# A nanobody against UPF0102 protein J6V19_01925

The target was the UPF0102 protein J6V19_01925 from Rikenellaceae.

Target sequence: MFDVTSIDVGSRGEDIAMEWLREQGYYIVERNWRIGHYEIDIIAQHFDTLHFVEVKTRKLGGWQSPYDSIDSRKIAALRRGALAYRNIHHTPFEIQFDLIAIVIDDHGNYTLEYTERII

Starting nanobody: QVQLVESGGGLVQAGGSLRLSCAASGSILSTLSIGWYRQAPGKQRDFLAVIAVNGDVLYADSVKGRFTISRDNAKNTAYLQMNSLKVEDTAVYYCAARRKRSSGKYYWGQGTQVTVSS

Predicted starting complex, target first:
């Protein structure tokens, strides 16, 4: 029996997303990258594209949907975070914003949906 | 249609070097971003290196300092120079290509075996 609290579910979801991306051939550049008020859950390289991946996780039967829309304030924050990242690292690669939505059950089983280009 | 053919793999002793080649046809190499990947039996495909159309490069931490990606546009060929090889570098090595700003199709070679013996 996998015993997961709501706090632990988010951390578990990020681990799942990172491993799934590795399985798909992505190279994980950063996890939980922060500058000032900006935070990017996962930054992953795939060919000449740098993917900024937001991870949303919920427990099966919970009260929140991981598919709840990313509001305009979050979108603006993501764009500003990408600009900051580009200025700091001088990356020549195009940046793309993606979503991984994860639902975890009481037994540790999960479903995962990857949506590219959410912006 | 872009076609990619890898060569230069083989058996090498630990500490040795190999240079892999990726010959492209059906497109001009300088218009493509080129990546190198590898896959050992039973493991997932690992990213190694990419060279962007503008020539900028990125390496996985596991190979940085040991491997060098490059290209020769006159020969329409990309290279992976592998130095200080270790037994854990044993794998099938693939080159892959993508057109700049393409969200769609990736082109993969058939792979070349590299075996590093102790």
């Amino acid at each position: 029996m996998f015993d997961v609290t709501s706090i632990d579910v988010g951390s578990r979801g990020e681990d799942i997303a990172m491993e799934w991306l590795r399985e798909q051939g992505y190279y994980i550049v950063e996890r939980n990258w922060r500058i000032g008020h900006y935070e990017i859950d996962i930054i992953a390289q795939h060919f000449d594209t740098l993917h900024f991946v937001e991870v949303k996780t919920r427990k099966l039967g919970g009260w929140q949907s991981p598919y709840d829309s990313i509001d305009s304030r979050k979108i603006a924050a993501l764009r500003r975070g990408a600009l900051a990242y580009r200025n700091i690292h001088h990356t020549p690669f195009e940046i793309q914003f993606d979503l991984i939505a994860i639902v975890i059950d009481d037994h540790g089983n999960y479903t995962l949906e990857y949506t590219e280009r959410i912006i | 249609q872009v076609q990619l053919v890898e060569s230069g793999g083989g058996l090498v002793q630990a500490g040795g070097s190999l240079r892999l080649s990726c010959a492209a046809s059906g497109s001009i190499l300088s218009t493509l971003s080129i990546g190198w990947y590898r896959q050992a039996p039973g493991k997932q495909r690992d990213f190694l290196a990419v060279i962007a159309v503008n020539g900028d490069v990125l390496y996985a931490d596991s190979v940085k300092g040991r491997f060098t990606i490059s290209r020769d546009n006159a020969k329409n060929t990309a290279y992976l120079q592998m130095n200080s090889l270790k037994v854990e570098d044993t794998a099938v090595y693939y080159c892959a290509a993508r057109r700049k700003r393409s969200s769609g199709k990736y082109y993969w070679g058939q792979g070349t075996q590299v075996t590093v013996s102790s």

The nanobody initially sat over target loop residues F47 and D48, which were contacted by its three complementarity-determining regions (CDRs). CDR2 also reached target P92 and F93, while the framework met target Y27 and the helix bearing E19 and E23.

Every structure and binding outcome here was computed, and none came from measurement. Each step mutated the parent, the best nanobody up to that point. Numbering is sequential along each chain and follows no antibody scheme.

## 1. A96V

In CDR3, A96 rested against target F47. Valine was predicted to improve binding and was carried forward. It kept that contact, and binder S33 now touched the ring too, suggesting a snugger enclosure of the aromatic side chain.

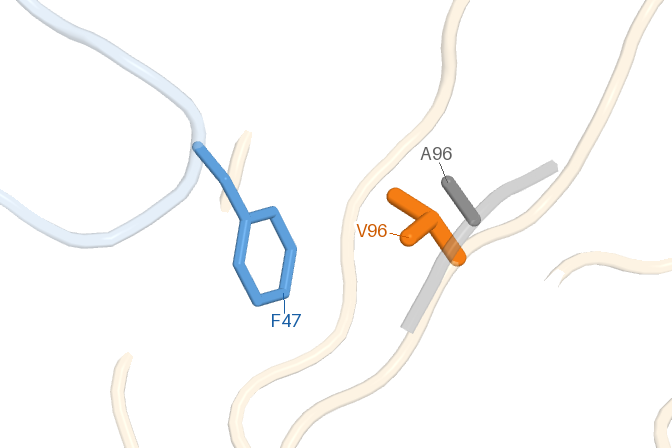
A96V beside target F47, with the old side chain gray, the new one orange and target residues blue. Each close-up shows one of several predicted models, with close polar atoms joined by dashes; the text counts only contacts that most of the models share.

## 2. R98Q/Y106D

Both CDR3 residues leaned on target F47, and R98 also formed a salt bridge with target D48 and a hydrogen bond to T49. The predicted effect was strongly negative. No reliable pose emerged. Losing a positive charge and adding a negative one near D48 may have contributed, as may losing the tyrosine ring.

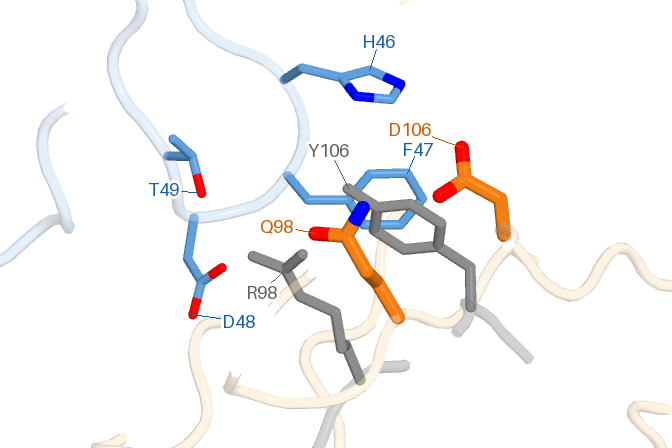
R98Q/Y106D with target H46, F47, D48 and T49.

## 3. S33G

S33 in CDR1 touched target F47 and D48 and hydrogen-bonded to the latter. The glycine variant was expected to be a much weaker binder, and it could not be placed with confidence. This single mutation showed that the serine mattered, probably through its hydroxyl, although added backbone flexibility could also have hurt.

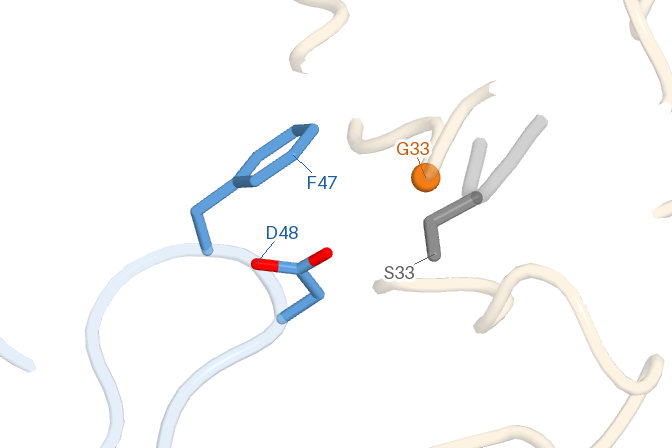
S33G with target F47 and D48.

## 4. G35S/L58W/A97P

G35 and A97 only grazed target F47, whereas L58 in CDR2 lay against target Q45 and F93. The variant was far inferior by the score. Its pose was uncertain; a bulky tryptophan or a backbone-constraining proline could have been responsible.

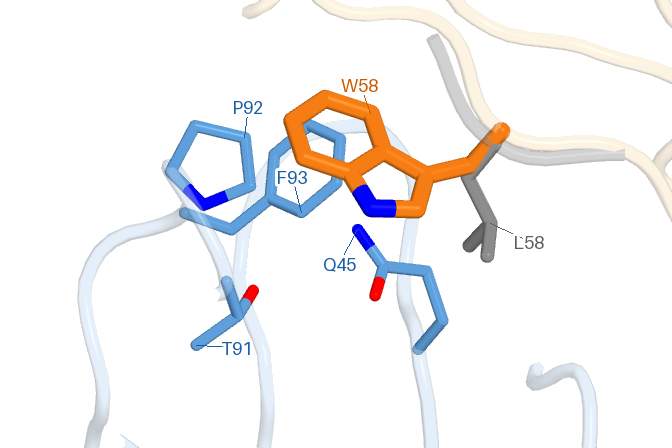
L58W, overlaid on the parent's pose, with target Q45, T91, P92 and F93.

## 5. A52P/L58E

These CDR2 residues both contacted target F93, with L58 also reaching Q45. Together the mutations were predicted to impair binding, and no dependable pose was found. Glutamate would suit an aromatic surface less well than leucine, but the proline's share was unknown.

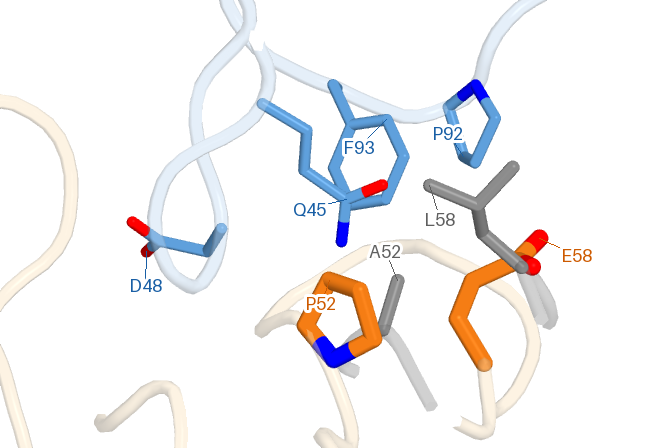
A52P/L58E with target Q45, D48, P92 and F93.

## 6. I34R/V50F

I34 in CDR1 hardly reached target F47, while V50 in CDR2 nestled among target F47, D48 and F93. This pair was predicted to weaken binding sharply, leaving the pose unresolved. Phenylalanine may have overfilled the space, or arginine may have disturbed a position that usually faces the nanobody's core.

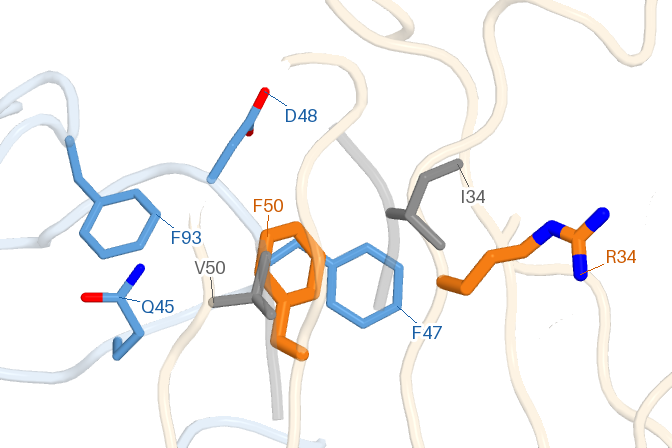
I34R/V50F with target Q45, F47, D48 and F93.

## 7. S33G/L58Y

S33 supplied a hydrogen bond to target D48, and L58 covered target Q45 and F93. A much weaker binder was expected, with no trustworthy pose. Because S33G alone had done likewise, the step said little about tyrosine except that it offered no rescue.

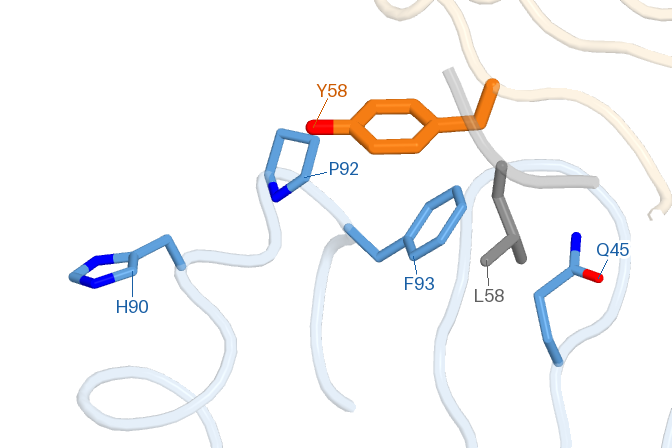
L58Y with target Q45, H90, P92 and F93.

## 8. S33V/N54L

These mutations replaced the serine bonded to target D48 and a CDR2 asparagine that just brushed target P92. The predicted effect was negative, and the pose was again uncertain. Valine cannot reproduce the hydroxyl's bond, a plausible cause, though N54L was not tested separately.

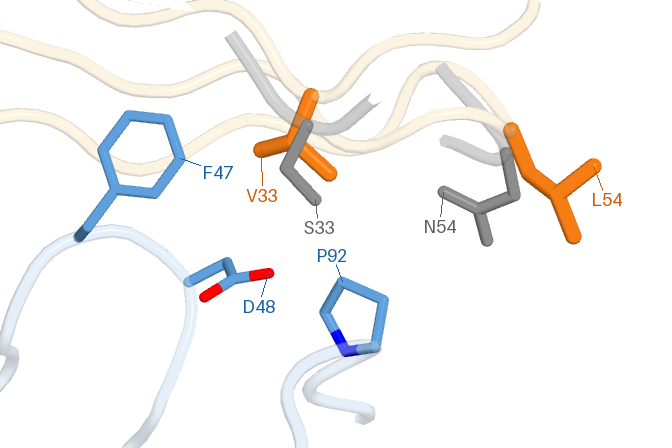
S33V/N54L with target F47, D48 and P92.

## 9. D56A/R98K

D56 in CDR2 lay against target P92, and R98 engaged target F47, D48 and T49. The variant was expected to be a much stronger binder and became the parent.

A56 touched both target P92 and F93, and binder N54 gained a hydrogen bond to the P92 backbone. K98 kept the F47 contact and D48 salt bridge but lost the T49 bond, while binder Y37 lost its bond to the target F47 backbone. Removing a carboxylate from a nonpolar patch may have let CDR2 settle closer, although neither mutation was isolated.

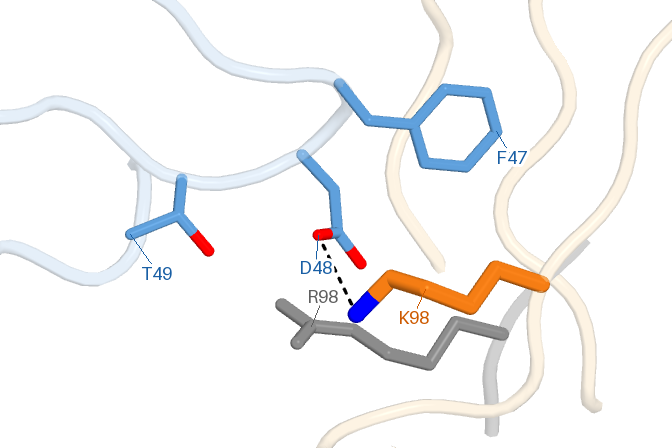
R98K with target F47, D48 and T49.

## 10. S33T/V57I

S33 still hydrogen-bonded to target D48, while V57 in CDR2 skimmed target F93. These conservative changes were predicted to impair binding severely. I57 remained marginal, and T33 touched target F47 and D48 without the hydrogen bond. Binder V50, A52 and N54 each lost an interaction too, suggesting that an extra methyl group had shifted a tight fit.

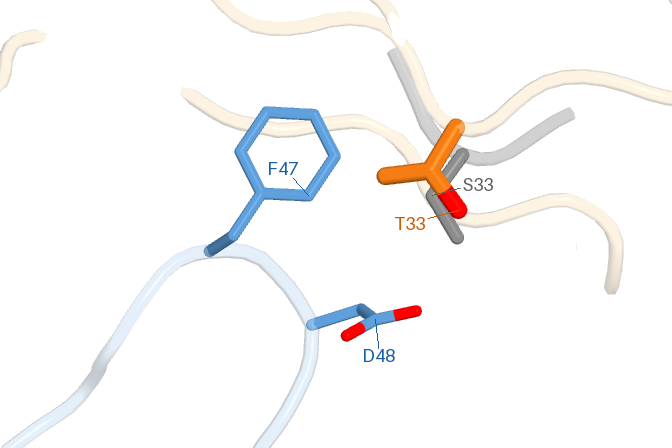
S33T with target F47 and D48.

## 11. G35N/V57T/V96A

G35 and V57 lay at the fringes of target F47 and F93, respectively, and V96 pressed against F47. The combination was superior by the score and was retained, reversing the first step's mutation.

Both N35 and A96 contacted target F47, while T57 stayed peripheral. Binder S33 switched its hydrogen bond to the target D48 backbone, and V50 lost contact with D48. Binder Y37 left target F47 to touch G25 and bond to its backbone. Growth at 35 and shrinkage at 96 may have been complementary.

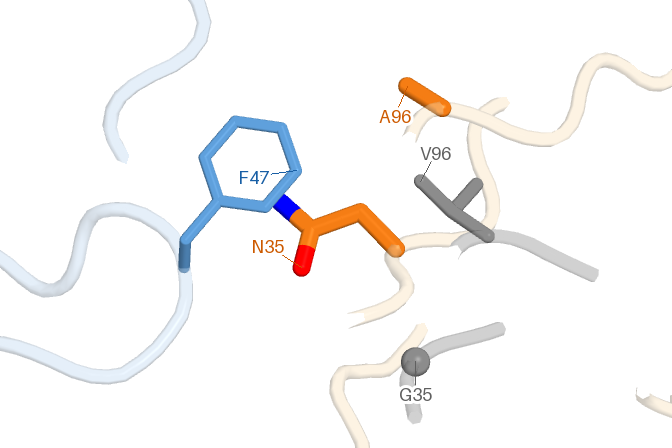
G35N and V96A around target F47.

## 12. N35M/V50I/T57E

N35 and V50 flanked target F47, and T57 had little contact with target F93. The predicted effect was markedly negative. M35 and I50 still touched the ring and E57 stayed marginal, but binder S33 lost its bond to the target D48 backbone. The larger side chains may have displaced that loop.

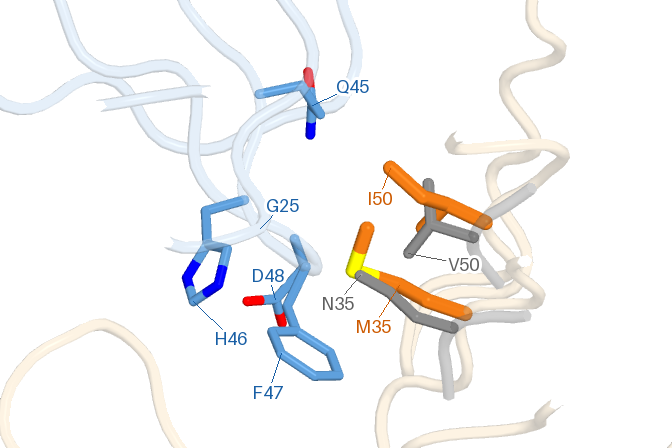
N35M/V50I with target G25, Q45, H46, F47 and D48.

## 13. S33N/N35G

Both CDR1 residues contacted target F47, and S33 also bonded to the target D48 backbone. The result was far inferior by the score. N33 formed a hydrogen bond to D48, but G35 scarcely reached F47, and binder Q44 lost its bond to target E19. A polar bond at 33 apparently could not by itself sustain the fit.

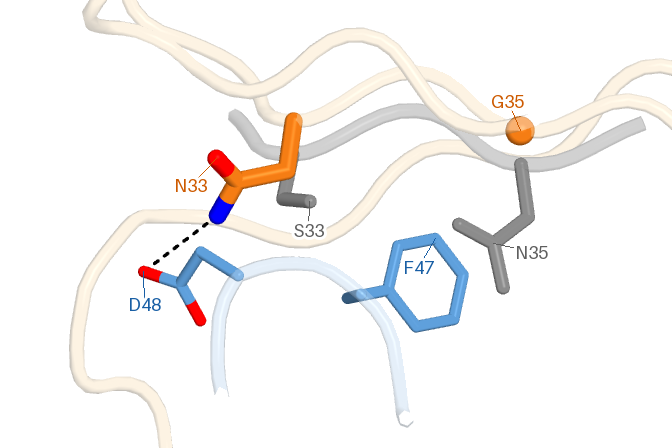
S33N/N35G with target F47 and D48.

## 14. N35F/K100P

N35 adjoined target F47, and K100 in CDR3 formed a salt bridge with target E94. The mutations were predicted to weaken binding greatly, and no convincing pose remained. Proline cannot make that bridge, and phenylalanine may have crowded the target's ring.

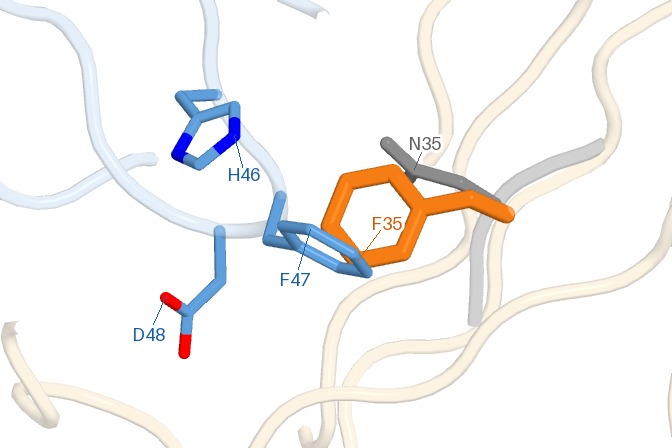
N35F, overlaid on the parent's pose, with target H46, F47 and D48.

## 15. V50S/L58I

V50 rested on target F47, and L58 spanned target Y27, Q45 and F93. This variant was expected to be a weaker binder. S50 traded side-chain packing for a hydrogen bond to the F47 backbone, and I58 no longer reached F93. The new bond probably did not repay the lost nonpolar contact.

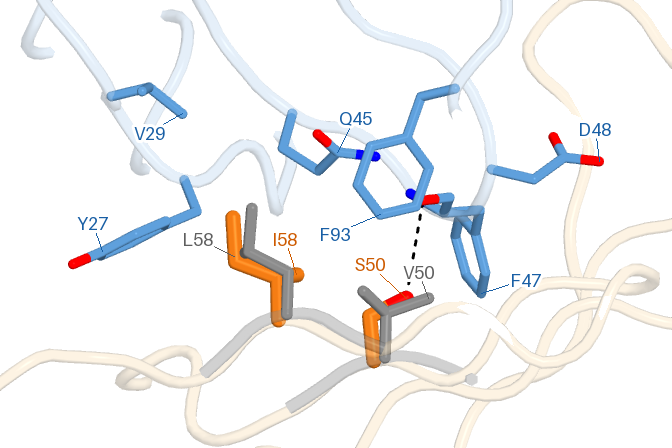
V50S/L58I with target Y27, V29, Q45, F47, D48 and F93.

## 16. N35M/A97V

N35 sat against target F47, which A97 only brushed. The pair was predicted to impair binding substantially. M35 touched target H46 as well as F47, and V97 remained marginal. The contacts did not explain the decline, though both variants containing M35 fared poorly.

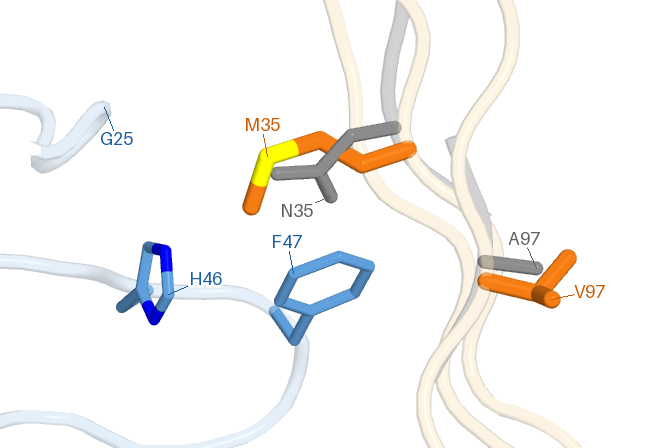
N35M/A97V with target G25, H46 and F47.

## 17. L32Y/Y106I

L32 in CDR1 had no persistent target contact, while Y106 lay against target H46 and F47. The mutations were predicted to strengthen binding and were kept. Y32 made no lasting contact either, and I106 touched only F47. Nothing in these contacts accounted for the gain, and neither mutation could be credited alone.

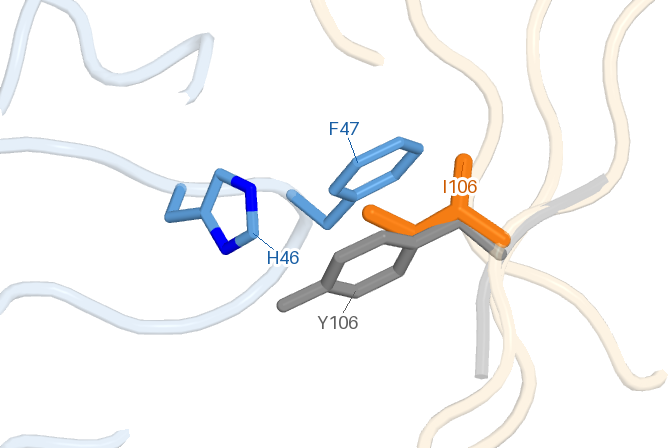
Y106I with target H46 and F47.

## What the target wants from a binder

The best design came from step 17 and differed from the start by L32Y/G35N/D56A/V57T/R98K/Y106I. It had a confidently modelled interface and was expected to be a much stronger binder than the original.

Final nanobody: QVQLVESGGGLVQAGGSLRLSCAASGSILSTYSINWYRQAPGKQRDFLAVIAVNGATLYADSVKGRFTISRDNAKNTAYLQMNSLKVEDTAVYYCAAKRKRSSGKIYWGQGTQVTVSS

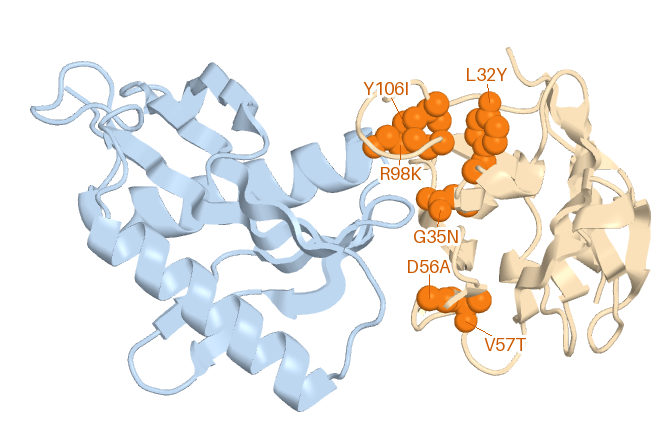
The final complex, with the target pale blue, the binder pale orange and side chains that differ from the start as orange spheres.

The predictions favored a close enclosure of target F47 by binder S33, N35, V50, A96, K98 and I106. Position 33 was best as serine, small and able to hydrogen-bond to target D48. Position 50 suited a compact nonpolar residue, and asparagine at 35 worked alongside alanine at 96. Position 98 stayed positive in every favored design, although its salt bridge was absent from the final model.

Around target P92 and F93, the predictions favored nonpolar A52, A56 and L58 on the binder, with N54 bonding to the target backbone. Binder K100 paired with target E94. The framework completed the interface: Y37 met target G25, Q44 and D46 engaged the target helix at E19 and R22, and binder F47, A60 and D61 held target Y27.

The predictions argued against replacing binder S33 or L58, enlarging 35 or 50 beyond asparagine and valine, and introducing prolines into the CDRs. Most of these cautions rested on combined mutations, so individual blame remained uncertain.